Side-chain recognition between an antibody Fv and a C-deglycosylation enzyme subunit

The target is the beta subunit of a C-deglycosylation enzyme from Micrococcales: MLASQIIEPGTLVATNDRVSVSVRMPWYRSLPLSSLTGIALSIDGVDVPRESITWKTTDGGSYLLDELAPRHDKWWFVLDSARIEGDLPDLPHGTEYEVHVHIGLHIPYLPVGEGFITIEEQDKKTMEMQMAL

The starting Fv has a heavy chain (HC) and a light chain (LC), each numbered sequentially: VH: QVQLVQSGAEVKKPGSSVKVSCKASGYTFTYNLTHWVRQAPGQGLEWMGWILPNYGIPQYNEKFKGRVTITADKSTSTAYMELSSLRSEDTAVYYCARDENDVMYWGQGTTVTVSS VL: DIQMTQSPSSLSASVGDRVTITCKASQNVGFTLAWYQQKPGKAPKSLISSASNLNSGVPSRFSGSGSGTDFTLTISSLQPEDFATYFCQQDYSFRWTFGQGTKVEIK

The two are predicted to dock like this:
């Protein structure tokens, strides 16, 4: 199952009032960023506000969730990590937290009606919070 | 290791049909695309279509004008490609291939010879 | 359909040579380009995915570069086992098209 391999262990980072974690593609192939839907992040059951979430790519791109839909030209490659970052009050580093990630994907080559087949995946991992330098 | 094993070589007459099988071993392939690609003697690679076995949804190259049918039987981990109304130019090696993490794993190929 | 054009169609080279093969797409395909190696009588083998990602088990002398419409496969020091035909392939449209192939022959 790809769900248990979404969150990369040891990648939970806090910087000021923001938190971030690295994620891997929960599909067997690379997809454009426009495929991303249903993205959610919570830490110890506290939801990161959706409007604060940014999707960050390895090439230095940073996208608000509402900016993803037109991005057919940018891709999340299966060998690349992405970072999900958003607002959360400062938390003590070195303390373990339960990270819960939900990622939805429209599968652009599988149309159904006027939309696409959508895959919903989630993962939970407990790890230490690290501070960014 | 992913392994795709295809059915044996076929000799067919023009106007008939051929159905080539491709069995995956060592895992389920319900979410991975299975592609069909052919290669005529001395020629390049030509994509025929794919199927997503879990949903039974195929996509086809329009060149074949409805002559190709791609199916899958997930209970046996086997994909099928049927090409009808065979012509001499359909003589080729037919490959199945599995897309896994953007890497393609290929079957050994099935030679189909169409001759009168 | 997206046309893929390779250059050259064939080349002759010696062991140890640096070999460069190019692939041009008829429209922007971003980074969604793969390279394959095929030896006579064998199925193609994946070398590179996503324009530059070297697949597992592929020697580090192989590299890929480019984006958009112009892509390059490079073999930094040709070895005897590298004499083969090489194909590029786009997956941007989810309807595969292949380049016509580049045959690398021993000089």
């Amino acid at each position: 199952m790809l769900a248990s391999q979404i969150i990369e262990p040891g990648t939970l980072v806090a910087t000021n009032d923001r938190v971030s974690v690295s994620v891997r593609m929960p599909w067997y192939r690379s997809l454009p960023l426009s495929s991303l839907t249903g993205i959610a992040l919570s830490i110890d059951g506290v939801d990161v506000p959706r409007e604060s979430i940014t999707w960050k790519t390895t090439d230095g791109g940073s996208y608000l969730l509402d900016e993803l839909a037109p991005r057919h030209d940018k891709w999340w490659f299966v060998l690349d990590s992405a970072r999900i970052e958003g607002d959360l009050p400062d938390l003590p580093h070195g303390t373990e937290y339960e990270v819960h990630v939900h990622i939805g994907l429209h599968i652009p080559y599988l149309p159904v009606g006027e939309g696409f087949i959508t895959i919903e995946e989630q993962d939970k991992k407990t790890m230490e919070m690290q501070m960014a330098l | 290791q992913v392994q795709l094993v295809q059915s044996g070589a076929e000799v067919k007459k023009p106007g008939s049909s051929v159905k080539v099988s491709c069995k995956a071993s060592g895992y389920t392939f319900t979410y991975n695309l299975t592609h069909w690609v052919r290669q005529a003697p001395g020629q390049g690679l030509e994509w025929m279509g794919w199927i997503l076995p879990n949903y039974g949804i195929p996509q086809y190259n329009e060149k074949f004008k409805g002559r190709v049918t791609i199916t899958a039987d997930k209970s046996t981990s086997t994909a099928y490609m049927e090409l009808s109304s065979l012509r001499s130019e359909d003589t080729a090696v037919y490959y199945c291939a599995r897309d896994e993490n953007d890497v393609m794993y290929w079957g050994q190929g099935t030679t189909v010879t169409v001759s009168s | 359909d997206i046309q893929m054009t390779q250059s050259p169609s064939s080349l002759s080279a010696s062991v140890g040579d640096r070999v460069t093969i190019t692939c041009k797409a008829s429209q922007n395909v971003g980074f969604t380009l793969a390279w394959y190696q095929q030896k006579p009588g064998k199925a193609p083998k994946s070398l590179i995915s996503s324009a530059s990602n070297l697949n597992s088990g592929v020697p580090s002398r192989f590299s890929g570069s480019g984006s958009g419409t112009d892509f390059t496969l490079t073999i930094s020091s040709l070895q005897p086992e590298d004499f083969a035909t090489y194909f590029c392939q786009q997956d941007y449209s989810f309807r595969w098209t292949f380049g016509q192939g580049t045959k690398v022959e021993i000089k």

All structures and outcomes described here are computed predictions, and none comes from an experiment.

Variant 1 combines HC Asp99Glu with LC Thr32Lys. In the starting design, HC Asp99 lies against target Tyr28 and forms a salt bridge with target Arg29, while LC Thr32 touches target Trp75. The pair is predicted to impair binding and is set aside. The modelled complex is too uncertain to assign contacts to either new residue, and neither mutation can be blamed individually.

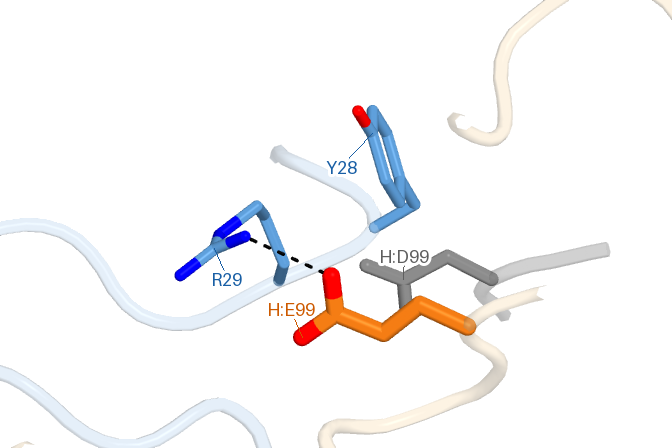
HC Asp99Glu beside target Tyr28 and Arg29, with the old side chain in gray, the new one in orange and target residues in blue. These views use one predicted model apiece and draw its polar contacts as dashes; the description keeps to bonds found in a majority of the models.

Variant 2 makes one mutation in the starting design, HC Asn32Thr, at a CDR-H1 residue that rests against target Tyr28. Predicted affinity is higher, and this becomes the best design so far. Threonine keeps the contact, HC Thr28 joins it at the same ring, and HC Tyr55 reaches target Leu110. In exchange, HC Tyr31 leaves target Trp27, while HC Leu33 loses a backbone hydrogen bond to target Tyr28 and HC Asp99 draws away from that residue. A branched, less polar side chain may help the loop settle around the tyrosine.

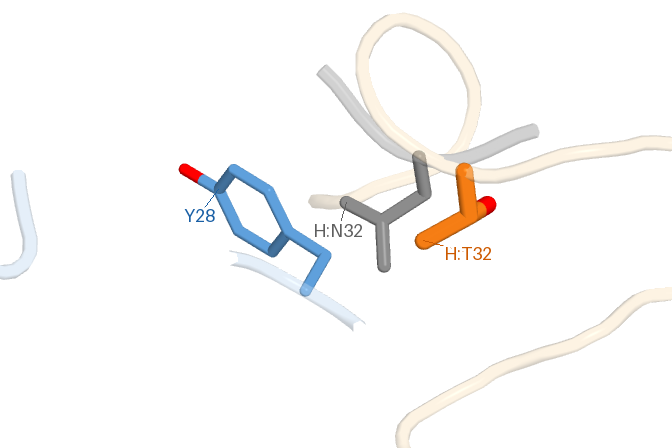
HC Asn32Thr beside target Tyr28.

Variant 3 adds HC Asn101Phe and LC Thr32Met. HC Asn101, in CDR-H3, makes a backbone-to-backbone hydrogen bond with target Tyr28 and touches target Val78; LC Thr32 now meets target Trp75 and Phe77. The calculation favors the pair, and both are carried forward. Phenylalanine preserves the hydrogen bond and lies against target Leu2, Tyr28 and Val78. Methionine keeps both aromatic partners, and LC Asp91 gains a backbone hydrogen bond with target Arg29. Burying more nonpolar surface probably helps, although this variant cannot divide the credit.

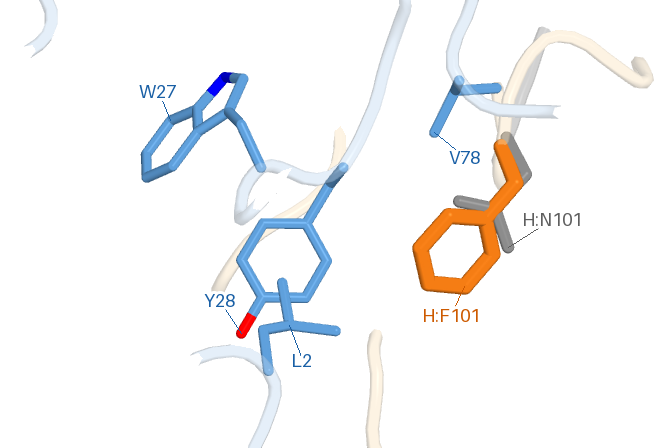
HC Asn101Phe with target Leu2, Trp27, Tyr28 and Val78.

Variant 4 carries HC Leu52Ile, HC Phe101Asn and LC Met32Leu. HC Leu52 touches target Leu110, and the other two hold the contacts just described. Predicted affinity is much lower, so variant 3 stands. Isoleucine touches target Tyr109 as well as Leu110, but HC Ile57 loses its hold on the latter. The new LC leucine retains both aromatic partners, whereas asparagine gives up the nonpolar contacts with target Leu2 and Tyr28. Removing the ring plausibly accounts for part of the decline.

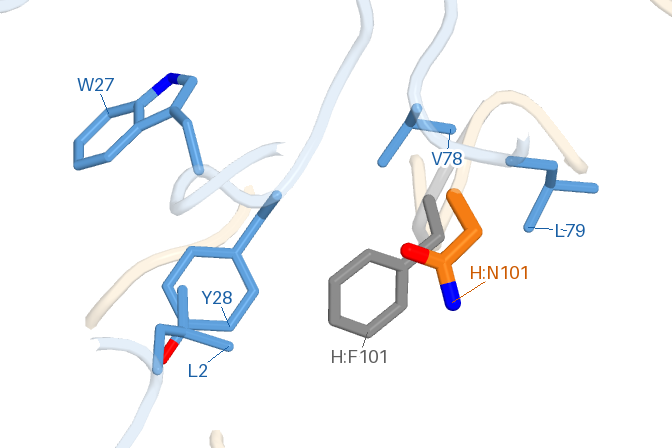
HC Phe101Asn with target Leu2, Trp27, Tyr28, Val78 and Leu79.

Variant 5 introduces LC Asn53Arg, Ser93Asn and Arg95Val. LC Asn53, in CDR-L2, only grazes target Leu79, and the two CDR-L3 residues have no persistent partner on the target. Together the mutations are predicted to stabilize the complex, and all three enter the best design so far. The arginine forms a salt bridge with target Asp80, the other new residues stay out of contact, and LC Asp91 loses its backbone hydrogen bond with target Arg29. The new charge pair is the most evident explanation, though indirect effects from CDR-L3 cannot be excluded.

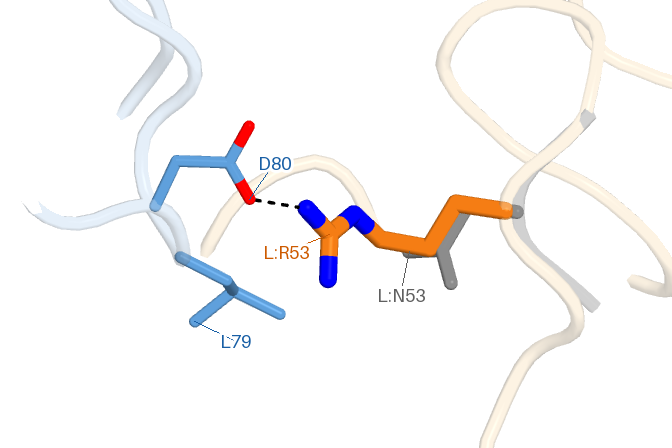
LC Asn53Arg with target Leu79 and Asp80.

Variant 6 tests HC Leu33Lys in this background, replacing a CDR-H1 side chain that sits against target Tyr109. It is expected to be a weaker binder and is dropped. Lysine still touches the tyrosine but brings a positive charge close to target Arg29. Repulsion between the two is the likely cost.

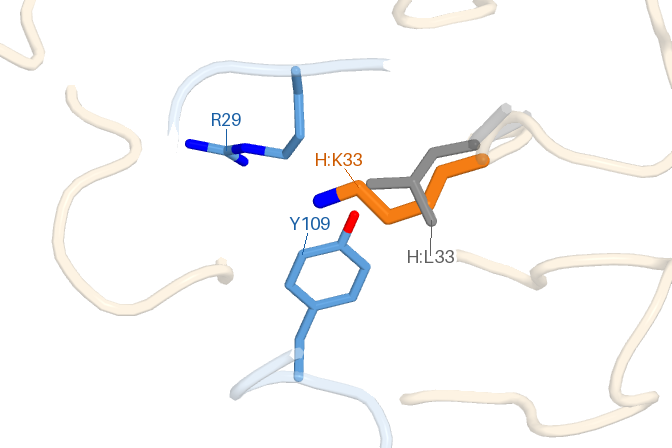
HC Leu33Lys with target Arg29 and Tyr109.

Variant 7 has only HC Phe101Leu, exchanging the ring that meets target Leu2, Tyr28 and Val78. The mutation is predicted to destabilize the complex, and phenylalanine stays. Leucine maintains the backbone hydrogen bond and the contacts with target Tyr28 and Val78, but misses target Leu2. LC Met32 also parts from target Phe77. Hydrophobicity alone seems insufficient here, and the size and shape of the ring probably matter.

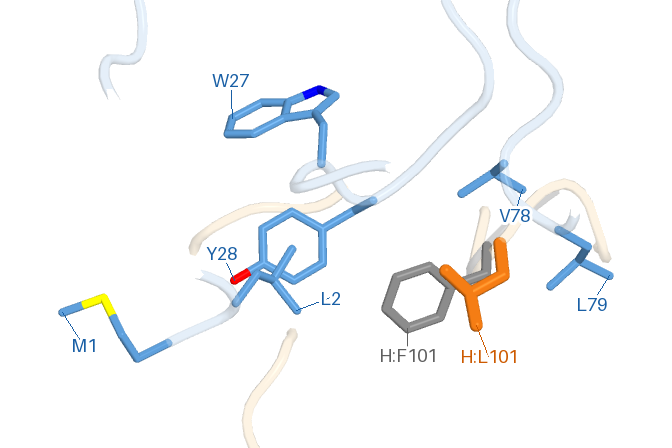
HC Phe101Leu among target Met1, Leu2, Trp27, Tyr28, Val78 and Leu79.

Variant 8 makes HC Asp99Val. In the best design so far, this CDR-H3 aspartate only brushes target Tyr28 and Arg29. The calculation disfavors the change, and it is not kept. Valine contacts target Tyr28, but the antibody sits differently: HC Phe29 meets target Trp27 and Tyr28, and HC Tyr55 reaches target Val112. Meanwhile HC Thr28 and Tyr31 leave target Tyr28, and HC Leu33 leaves target Tyr109. Despite its marginal contacts, the aspartate may help maintain the arrangement of the loops.

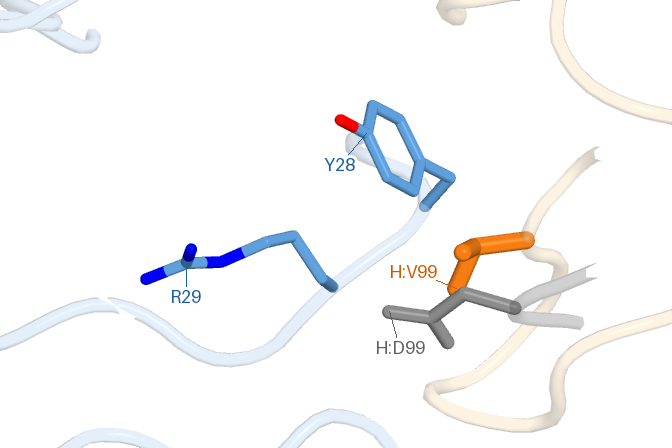
HC Asp99Val with target Tyr28 and Arg29.

Variant 9 pairs HC Tyr55Phe with HC Phe101Leu. The CDR-H2 tyrosine lies against target Leu110 and Ile117, and the CDR-H3 ring against target Leu2, Tyr28 and Val78. This is expected to be a far weaker binder, and variant 5 remains in place. Leucine brings the same losses as in variant 7, while the new phenylalanine keeps both of the tyrosine's partners. The steeper decline suggests that the hydroxyl matters, but the contacts do not show why.

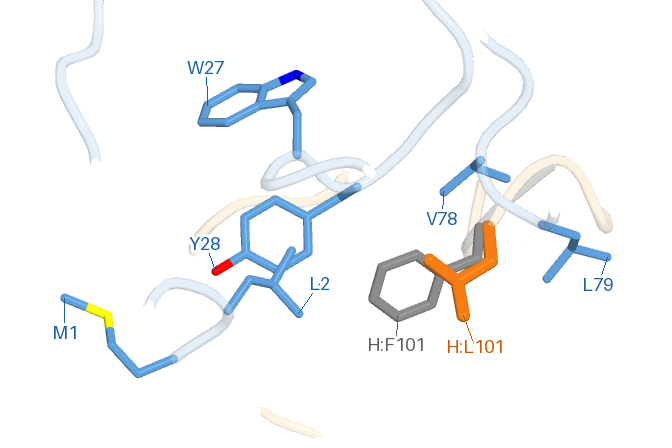
HC Phe101Leu with target Met1, Leu2, Trp27, Tyr28, Val78 and Leu79.

Variant 10 combines HC Tyr31Ser and Trp50Asp. HC Tyr31 touches target Tyr28, and HC Trp50 spans target Tyr109 and Leu110. Predicted affinity is lower, and neither mutation is retained. Serine still meets target Tyr28, although HC Thr28 no longer does, and aspartate finds no lasting partner. A small carboxylate is a poor substitute for an indole against nonpolar side chains, which makes it the likelier cause, though it is not tested alone.

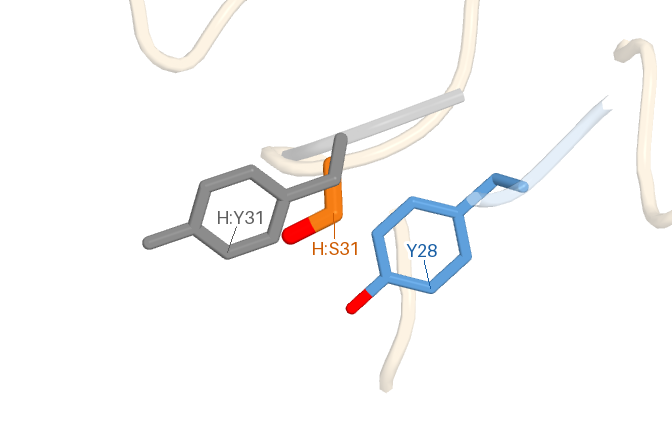
HC Tyr31Ser beside target Tyr28.

Variant 11 carries HC Thr32Ser, Pro53Lys and Tyr55Phe. The threonine touches target Tyr28, the proline has no regular contact, and the tyrosine meets target Leu110 and Ile117. The set is predicted to impair binding greatly and is discarded. Serine keeps its partner and lysine finds none, while target Leu110 loses both HC Phe55 and HC Ile57. HC Thr28 leaves target Tyr28 and LC Met32 leaves target Phe77, although HC Tyr31 gains target Trp27 and HC Asp99 gains target Tyr28. Replacing proline may loosen CDR-H2, but Tyr55Phe, shared with variant 9, is also suspect.

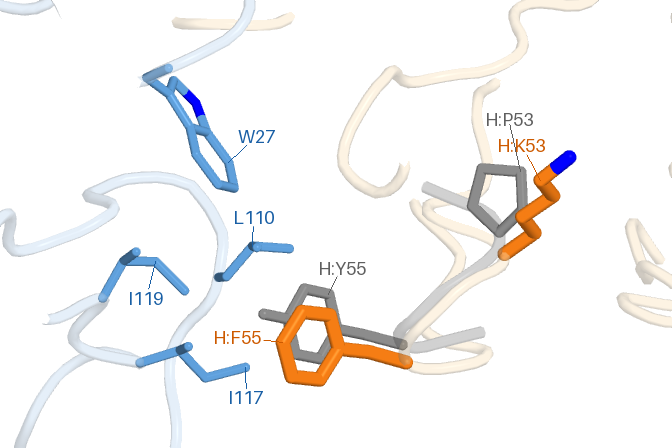
HC Tyr55Phe and Pro53Lys with target Trp27, Leu110, Ile117 and Ile119.

Variant 12 joins HC Asp99Val to HC Phe101Leu, altering both the aspartate that skims target Tyr28 and Arg29 and the ring beside target Leu2, Tyr28 and Val78. The combination is disfavored by the calculation and goes no further. Valine touches target Tyr28, and leucine keeps only the backbone hydrogen bond and target Val78. The antibody moves, bringing HC Phe29 against target Leu2, Trp27 and Tyr28, but HC Thr28, Tyr31 and Leu33 disengage as in variant 8. The new contacts apparently do not repay those losses.

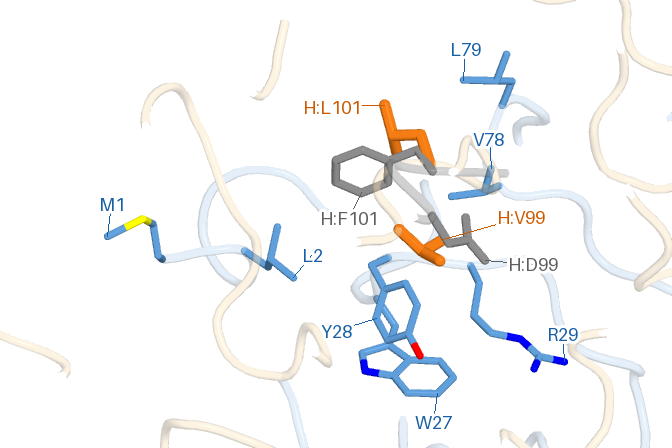
HC Phe101Leu and Asp99Val with target Met1, Leu2, Trp27, Tyr28, Arg29, Val78 and Leu79.

Variant 13 replaces the same two residues, with the same initial contacts, through HC Asp99Val and Phe101Asn. Predicted affinity is lower than for variant 5, which is retained. Valine meets target Tyr28, and asparagine keeps the backbone hydrogen bond while touching target Val78 and Leu79. In the altered orientation, HC Asp102 gains a backbone hydrogen bond with target Tyr28 and a contact with target Arg29, and LC Phe31 reaches target Trp75. The same CDR-H1 contacts disappear, a recurring loss that probably stems from the valine.

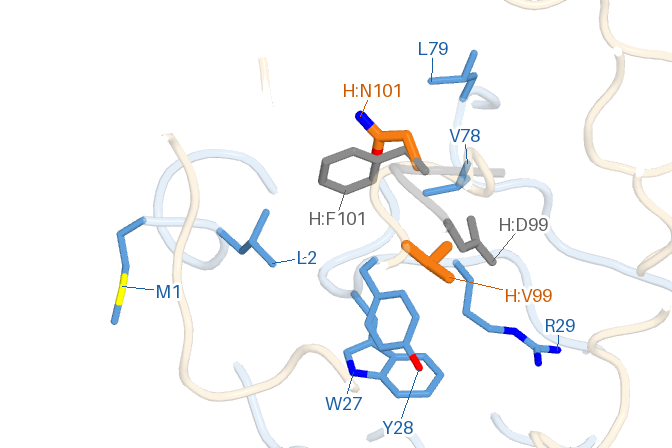
HC Phe101Asn and Asp99Val with target Met1, Leu2, Trp27, Tyr28, Arg29, Val78 and Leu79.

Variant 14 couples HC Thr34Ala, at a residue with no consistent target contact, to HC Phe101Leu, at the ring adjoining target Leu2, Tyr28 and Val78. These mutations are predicted to destabilize the complex and are left behind. Alanine makes no contact. Leucine keeps the backbone hydrogen bond and touches target Tyr28, Val78 and Leu79, but again misses target Leu2, and LC Met32 again loses target Phe77. The leucine could explain the result by itself.

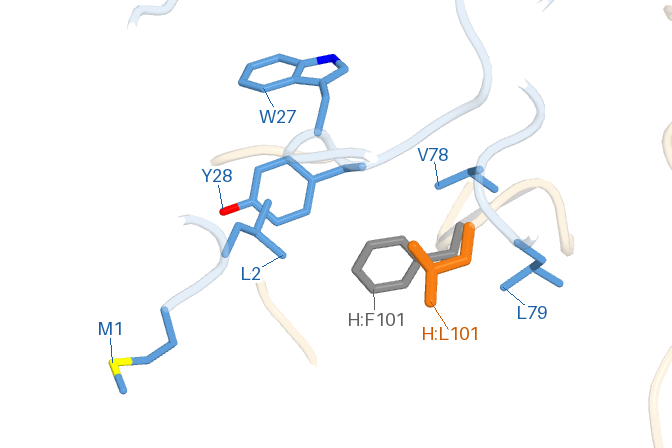
HC Phe101Leu surrounded by target Met1, Leu2, Trp27, Tyr28, Val78 and Leu79.

Variant 15 makes HC Ile57Met and LC Met32Phe. The isoleucine rests against target Leu110, and the methionine against target Trp75 and Phe77. The calculation strongly disfavors the pair, and neither is adopted. The new HC methionine fails to hold the target, and the phenylalanine keeps only target Trp75. A rigid ring may fit the two aromatic neighbors less well than a flexible chain, but either lost contact could contribute.

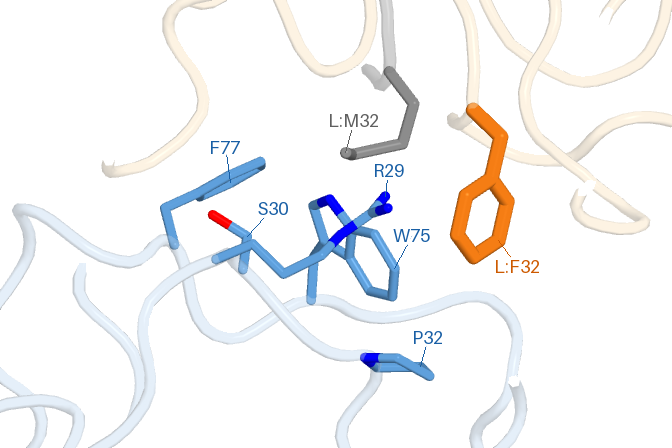
LC Met32Phe with target Arg29, Ser30, Pro32, Trp75 and Phe77.

Variant 5 is the best design overall, with a confidently modelled interface and a predicted affinity far higher than at the start. It carries HC Asn32Thr and Asn101Phe together with LC Thr32Met, Asn53Arg, Ser93Asn and Arg95Val.

Its sequence is: VH: QVQLVQSGAEVKKPGSSVKVSCKASGYTFTYTLTHWVRQAPGQGLEWMGWILPNYGIPQYNEKFKGRVTITADKSTSTAYMELSSLRSEDTAVYYCARDEFDVMYWGQGTTVTVSS VL: DIQMTQSPSSLSASVGDRVTITCKASQNVGFMLAWYQQKPGKAPKSLISSASRLNSGVPSRFSGSGSGTDFTLTISSLQPEDFATYFCQQDYNFVWTFGQGTKVEIK

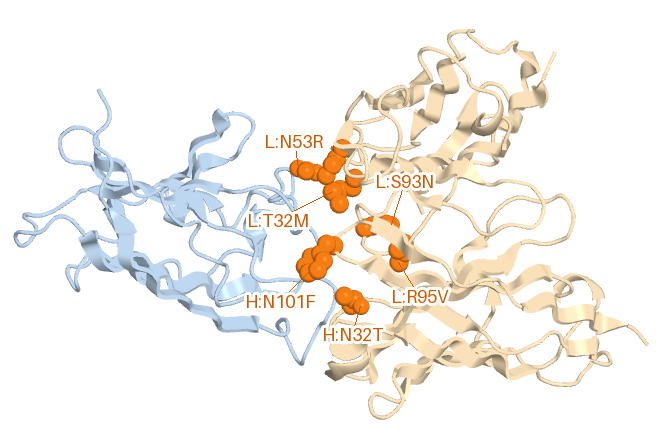
The whole final complex, with the target in pale blue, the antibody in pale orange and side chains that differ from the start as orange spheres.

On this target, the predictions favor close nonpolar contact with a set of loops, supported by well-placed polar groups. Target Tyr28 is central, enclosed by HC Thr28, Tyr31, Thr32 and Phe101. Threonine is preferred to asparagine at HC 32, and an aromatic ring reaching target Leu2 is preferred to leucine at HC 101. Target Tyr109, Leu110 and Ile117 are covered by the nonpolar and aromatic side chains of HC Leu33, Trp50, Leu52, Tyr55 and Ile57. Target Trp75 and Phe77 lie against a flexible LC Met32 and the rings of LC Phe31, Tyr92 and Phe94.

The favored design also pairs LC Arg53 with target Asp80 and LC Asp91 with target Arg29, and HC Asp102 hydrogen-bonds to target Ser30. The predictions argue against a positive charge at HC 33, a smaller side chain at HC 101 and valine in place of HC Asp99. With less certainty, since these changes come only in combinations, they also discourage removing the HC Tyr55 hydroxyl, replacing HC Trp50 with an acid or putting a ring at LC 32.